The starting design, a 65-residue minibinder, had no settled way of sitting on its target, a universal stress protein from Halobacteria. Every structure and binding outcome here was predicted from modelled complexes, and none was measured.

This was the target's sequence: MYENILIATDGSEKSEESVSEGLDLSEPLGVHVHAMYVVETEATYILTVGLGDDKMEEYEEYGEEVVTDVVDRAADRGLDGTGVVRTGNVATEIVEYAENNDMDLIVMGKQGRGAINKYIGSTAEKVARMSDVPVTIVGAGAK

And this was the starting binder: RRRRRLRRLLRRWRRRFLVIERTYKTEAEAKKAAEKLKKDAEVYIGDQDKNGNYTLYIGRPRKKQ

Backbone model:
Amino acid sequence: MYENILIATDGSEKSEESVSEGLDLSEPLGVHVHAMYVVETEATYILTVGLGDDKMEEYEEYGEEVVTDVVDRAADRGLDGTGVVRTGNVATEIVEYAENNDMDLIVMGKQGRGAINKYIGSTAEKVARMSDVPVTIVGAGAK
Amino acid sequence: RRRRRLRRLLRRWRRRFLVIERTYKTEAEAKKAAEKLKKDAEVYIGDQDKNGNYTLYIGRPRKKQ
């Protein structure tokens, strides 16, 4: 029985299909939707060296907007929702959250921000390999 | 006991609020963030978890009913 589903998103247009499919799957099941955004510290740190706390806070606020949109869309469908903003390694944070909070399924996009090929991106690959929780990877044109 | 009280609090919050979680490596960081956010939201700092992190729970009023 499904009770909790994690939808991981980076807020990009490429991830919108995975969010939409995750919500479509969640709605008939009546699950609690957890929407997750990870501020990737290694890439962000390299790009923002010397910018300080204000820049990190900006990314956290963006992440909150991203997950709030998903949670609002879940609420429109009659589902409970929680927004989750994490900072760290994207794959690690997704897997740790899912395992520590009893997620029944992880839904995520095949490719992340900046992906330019047809193969599964490194984050989705790592999550699928690391996770004991089932992972659904949504690709382009799934519907 | 504290986990059960947190669970009850979050159940009540989810009925009236959008619930957001943020995780910090130190209590000081969680407190700093909570101080900035409490002007516009309900905030609660969880106990240190098994990974040494602190979860900040943020309850924001829903814009739509």
């Amino acid at each position: 029985m499904y009770e909790n589903i994690l939808i991981a998103t980076d807020g990009s247009e490429k991830s919108e299909e995975s969010v939409s499919e995750g919500l479509d799957l969640s709605e008939p099941l009546g699950v609690h939707v957890h929407a997750m955004y990870v501020v990737e510290t290694e890439a962000t740190y390299i790009l923002t060296v010397g910018l300080g706390d204000d820049k990190m806070e900006e990314y956290e606020e963006y992440g909150e907007e991203v997950v709030t949109d998903v949670v609002d869309r879940a609420a429109d469908r009659g589902l409970d929702g929680t927004g989750v903003v994490r900072t760290g390694n994207v794959a690690t944070e997704i897997v740790e959250y899912a395992e520590n909070n009893d997620m029944d399924l992880i839904v995520m996009g095949k490719q992340g921000r900046g992906a330019i090929n047809k193969y599964i991106g490194s984050t989705a690959e790592k999550v699928a390999r690391m996770s004991d929780v089932p992972v659904t990877i949504v690709g382009a044109g799934a519907k | 006991r504290r986990r059960r009280r947190l669970r009850r609090l979050l159940r009540r919050w989810r009925r009236r609020f959008l619930v957001i979680e943020r995780t910090y490596k130190t209590e000081a960081e969680a407190k700093k963030a909570a101080e900035k956010l409490k002007k516009d939201a309900e905030v609660y700092i969880g106990d240190q978890d098994k990974n040494g992190n602190y979860t900040l729970y943020i309850g924001r009023p829903r814009k739509k009913q």

We begin with I to S at position 20 and T to S at 23, in the binder's first strand, where no contacts could yet be trusted. What the pair did to predicted binding was weaken it. The binder remained unplaced, so contacts could not explain why.

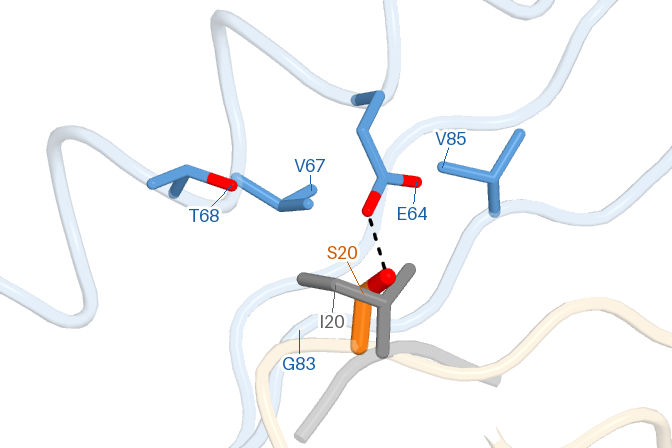
I to S at position 20, with the old side chain gray, the new one orange, and target residues including V67, T68 and G83 blue. These views use one predicted model apiece and draw its polar contacts as dashes; the text counts only contacts that most of the models share.

Next came L to A at position 18, another first-strand residue without reliable contacts. Predicted affinity for this variant went up, and it became the best design so far. The binder now had a defined pose, with A18 grazing the target's helical T68, V71 and D72. Leucine had probably been too bulky there.

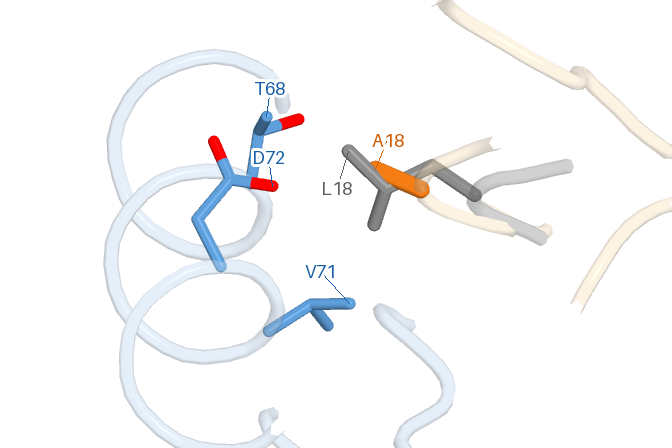
L to A at position 18, beside target T68, V71 and D72.

E to K at position 42 reversed a second-strand charge that had no lasting contact with the target. The prediction came in about level with the best design so far, so glutamate stayed. Lysine found no steady partner either.

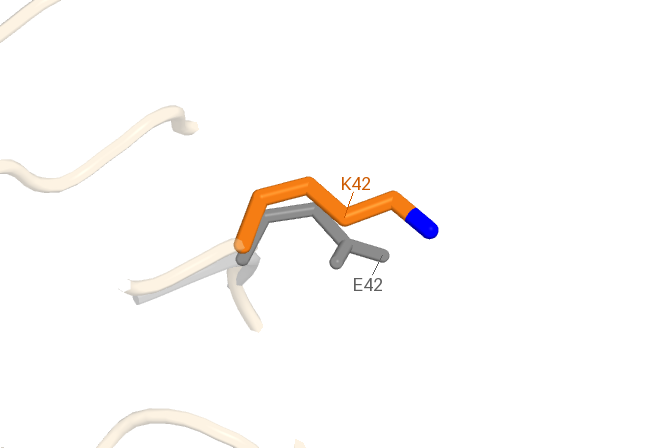
E to K at position 42, with no target residue close enough to show.

I to V at position 58 trimmed a third-strand residue that brushed target E64. Against the best design so far, computed binding was roughly a tie, and isoleucine stayed. Valine brushed the same glutamate, suggesting the missing methyl mattered little.

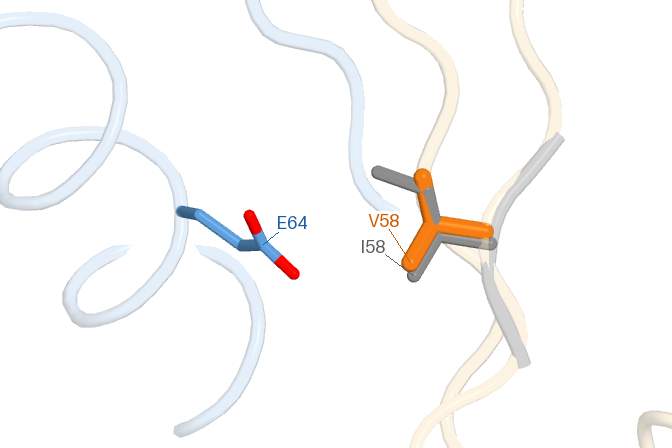
I to V at position 58, near target E64.

Back on the first strand came E to T at position 21 and T to S at 23. E21 lay against target T82 and made backbone hydrogen bonds to G83 and V85, while T23 touched and hydrogen-bonded to target R86. Honestly, this variant looked like an improvement in the model, and both substitutions were kept. T21 preserved the strand pairing and added hydrogen bonds to target R86, against which S23 merely rested. Those new bonds, and removing a negative charge near an acidic target, may have helped, though neither substitution was tested alone.

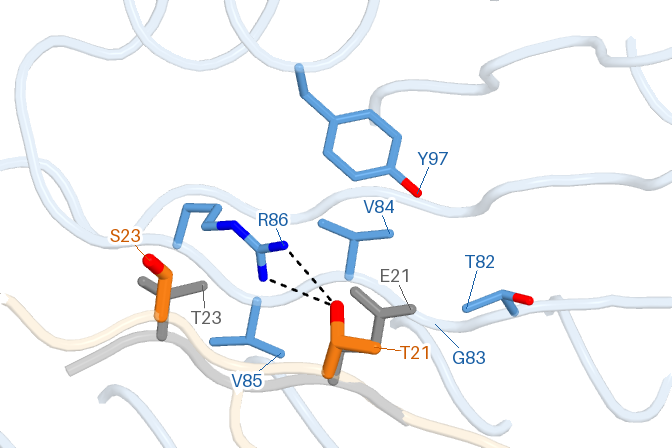
E to T at position 21 and T to S at 23, along target T82 through R86.

Then came R to Y at position 22 and K to R at 50. R22 formed salt bridges with target E60 and E64, while K50, in a loop, had no steady partner. What happened to predicted binding was that it fell sharply. No reliable pose remained, plausibly because neutral tyrosine could not replace those bridges.

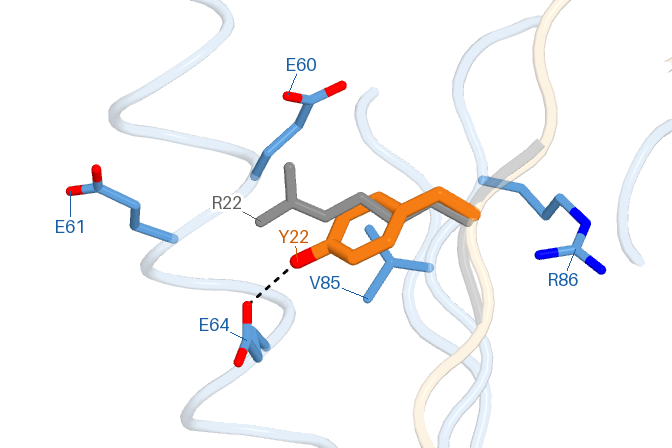
R to Y at position 22, near target E60, E64 and V85.

Another variant paired K to H at position 32, in the second helix, with N to D at loop position 51. K32 had a salt bridge to target D53, and N51 skimmed target N100. What this did to modelled binding was leave it about as it was, and neither was kept. Each new residue only grazed the old one's partner, so that bridge seemed dispensable.

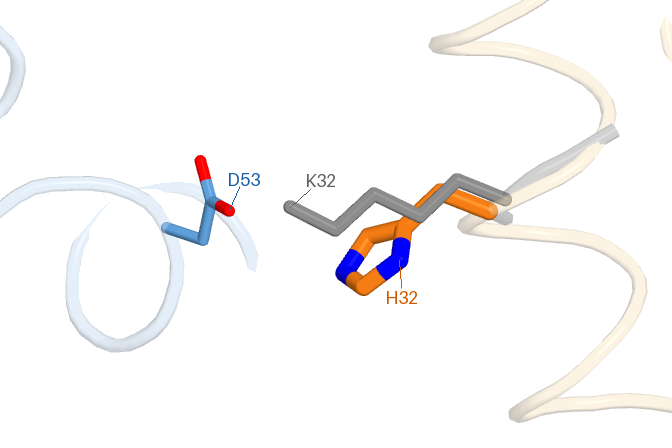
K to H at position 32, beside target D53.

Also in the second helix were K to E at position 31 and L to Y at 37. K31 had no regular contact, and L37 just reached target E64. Predicted affinity rose, and both were carried forward. E31 remained unengaged, but Y37 leaned on target E64 and hydrogen-bonded to it. Tyrosine's longer reach and hydroxyl were the likelier cause, although contacts also shifted elsewhere.

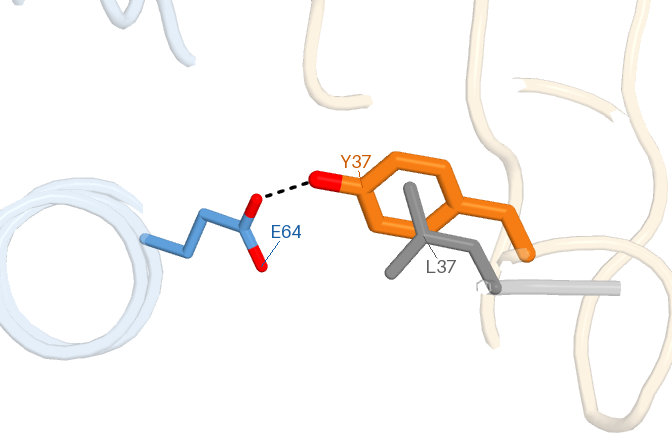
L to Y at position 37, beside target E64.

Y to L at position 37 then came with Q to P at 48, replacing that partner of target E64 and a loop residue without steady contacts. The prediction registered a regression from the best design so far. L37 lost the hold on target E64 and only brushed E57. This again pointed to tyrosine's value, though proline may have carried its own cost.

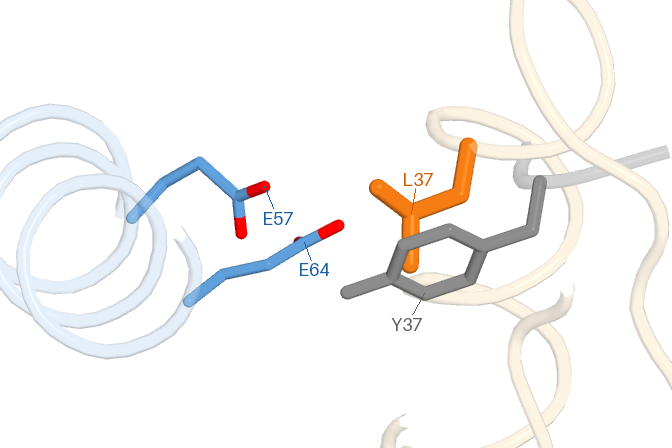
Y to L at position 37, near target E57 and E64.

R to E at position 22 and R to N at 60 changed two arginines. Both formed salt bridges with target E64, and R22 also engaged target E60 and V85. In predicted binding, the advantage went to the best design so far, by a wide margin. The variant could not be placed reliably, and an acid facing the target's glutamates would probably be repelled.

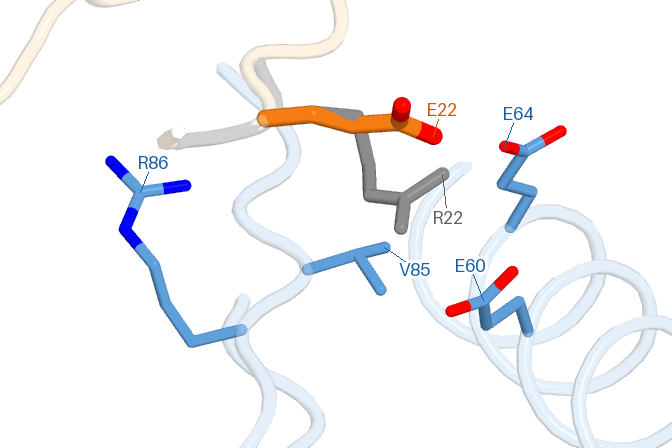
R to E at position 22, laid onto the earlier design's pose, near target E60, E64 and V85.

Next were A to S at position 18 and V to R at 19. A18 lightly touched the target helix, and V19 paired its backbone with target G83. Honestly, the variant looked like a large step backward in the prediction. Its pose became uncertain. Either substitution might have disturbed the strand's fit.

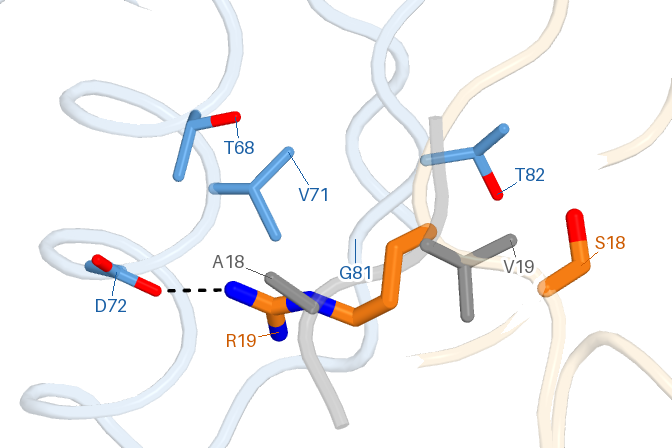
V to R at position 19 and A to S at 18, near target V71, D72 and T82.

R to F at position 14, in the first helix, came with K to I at 50. R14 lay against target D80 in a salt bridge, and K50 now grazed target N100. What happened to computed binding was that it went down. F14 rested on the target's H32 and D80 but could not pair charges, and I50 had no lasting contact. Packing apparently did not make up for the salt bridge.

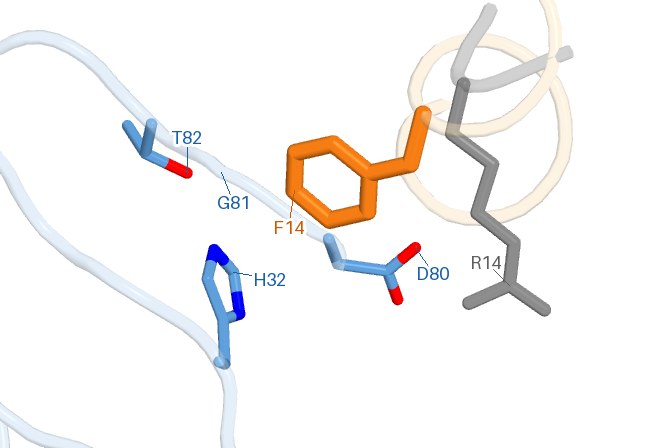
R to F at position 14, near target H32 and D80.

I to V at position 20 was joined by G to A at 59. I20 nestled against target V67, T68 and G83, while G59, in the third strand, had no steady contact. What these did to predicted binding was strengthen it, and both were kept. V20 still met target V67 and G83, and A59 stayed out of contact. Elsewhere, binder R62 gained a salt bridge to target D72, while binder R60 lost its bridge to target E64. Valine may have fitted more comfortably, or alanine may have steadied the strand.

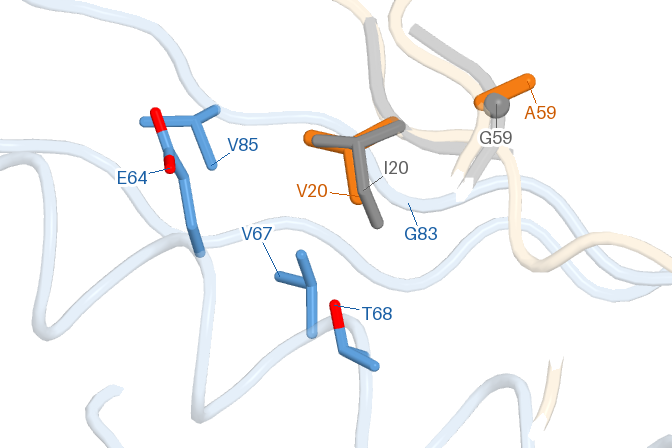
I to V at position 20 and G to A at 59, with target V67, T68 and G83.

Then came A to E at position 18 and K to S at 50. A18 sat lightly by target T68, V71 and D72, and K50 now rested against target N100. Predicted affinity dropped steeply. No dependable pose survived, perhaps because glutamate brought both bulk and negative charge beside target D72.

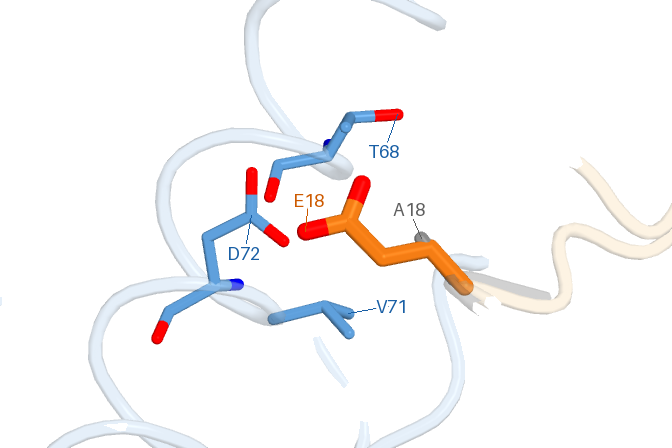
A to E at position 18, laid onto the earlier design's pose, beside target T68, V71 and D72.

A to L at position 18 and T to M at 21 changed that same alanine and the threonine bonded to target G83, V85 and R86. The computed result went down as a major regression from the best design so far. L18 grazed only target T68. M21 lay against target V84 and Y97, keeping just the backbone bond to V85. The larger side chains probably pried the paired strands partly apart.

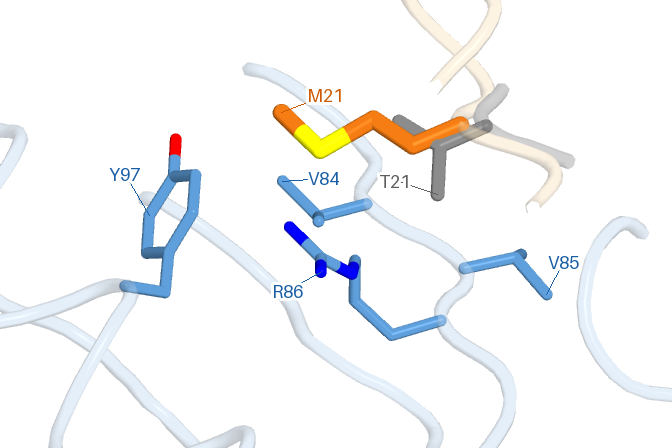
T to M at position 21, with the old binder laid onto the new pose, near target V84, V85, R86 and Y97.

K to N at position 36 and Y to R at 37 replaced the binder's salt-bridge partner for target E57 and its ring against target E64. On predicted binding, the advantage lay with the best design so far. N36 scarcely reached target E57, while R37 formed a salt bridge with target E64. That bridge seemingly did not repay the lost contacts, which included binder R62's with target A75 and D76.

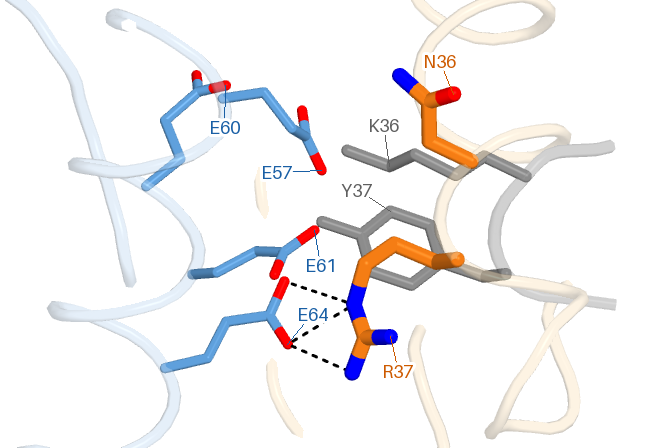
Y to R at position 37 and K to N at 36, near target E57, E60, E61 and E64.

S to M at position 23 and K to A at 50 altered residues resting on target R86 and N100, respectively. Honestly, this looked like a wash in the model, and neither was kept. M23 still met target R86 and A50 had no steady partner, suggesting some latitude at both positions.

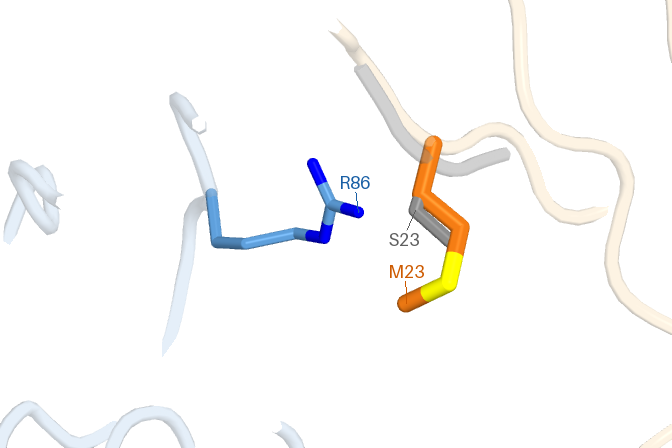
S to M at position 23, beside target R86.

The best design overall therefore carried A18, V20, T21, S23, E31, Y37 and A59, and was predicted to bind far better than the start, with a confidently modelled interface.

Its sequence was: RRRRRLRRLLRRWRRRFAVVTRSYKTEAEAEKAAEKYKKDAEVYIGDQDKNGNYTLYIARPRKKQ

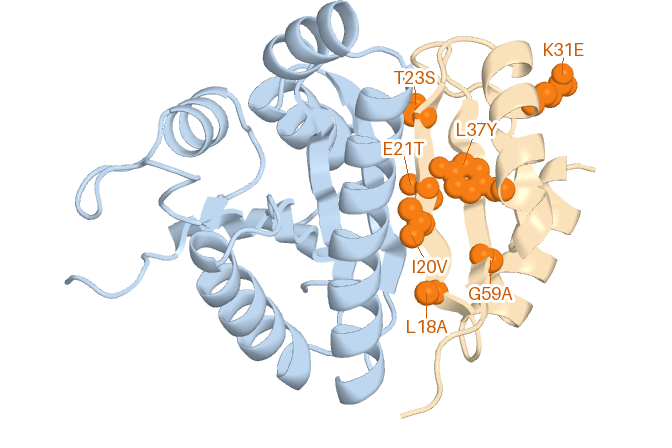
The whole final complex, with the target pale blue, the binder pale orange, and side chains that differ from the start as orange spheres.

So what did this target want? The predictions favored a binder strand paired, through the backbones of positions 19 and 21, with target G83 and V85. Along it they preferred compact side chains: alanine at 18 against the target helix, hydrophobic valine at 20 against target V67, and threonine at 21 to hydrogen-bond with target R86. Of these, only alanine's benefit was shown in isolation.

Around that strand, they favored partners for the target's acids: arginine at 22 for E60 and E64, arginine at 14 for D80, and tyrosine at 37 for E64. Binder K36 and R62 added salt bridges to target E57 and to target D72 and D76, respectively. The things to avoid, judging mostly from paired substitutions, were bulk or polarity at 18, arginine at 19, serine at 20, a long side chain at 21, and giving up the tyrosine at 37 or the positive charges at 14 and 22.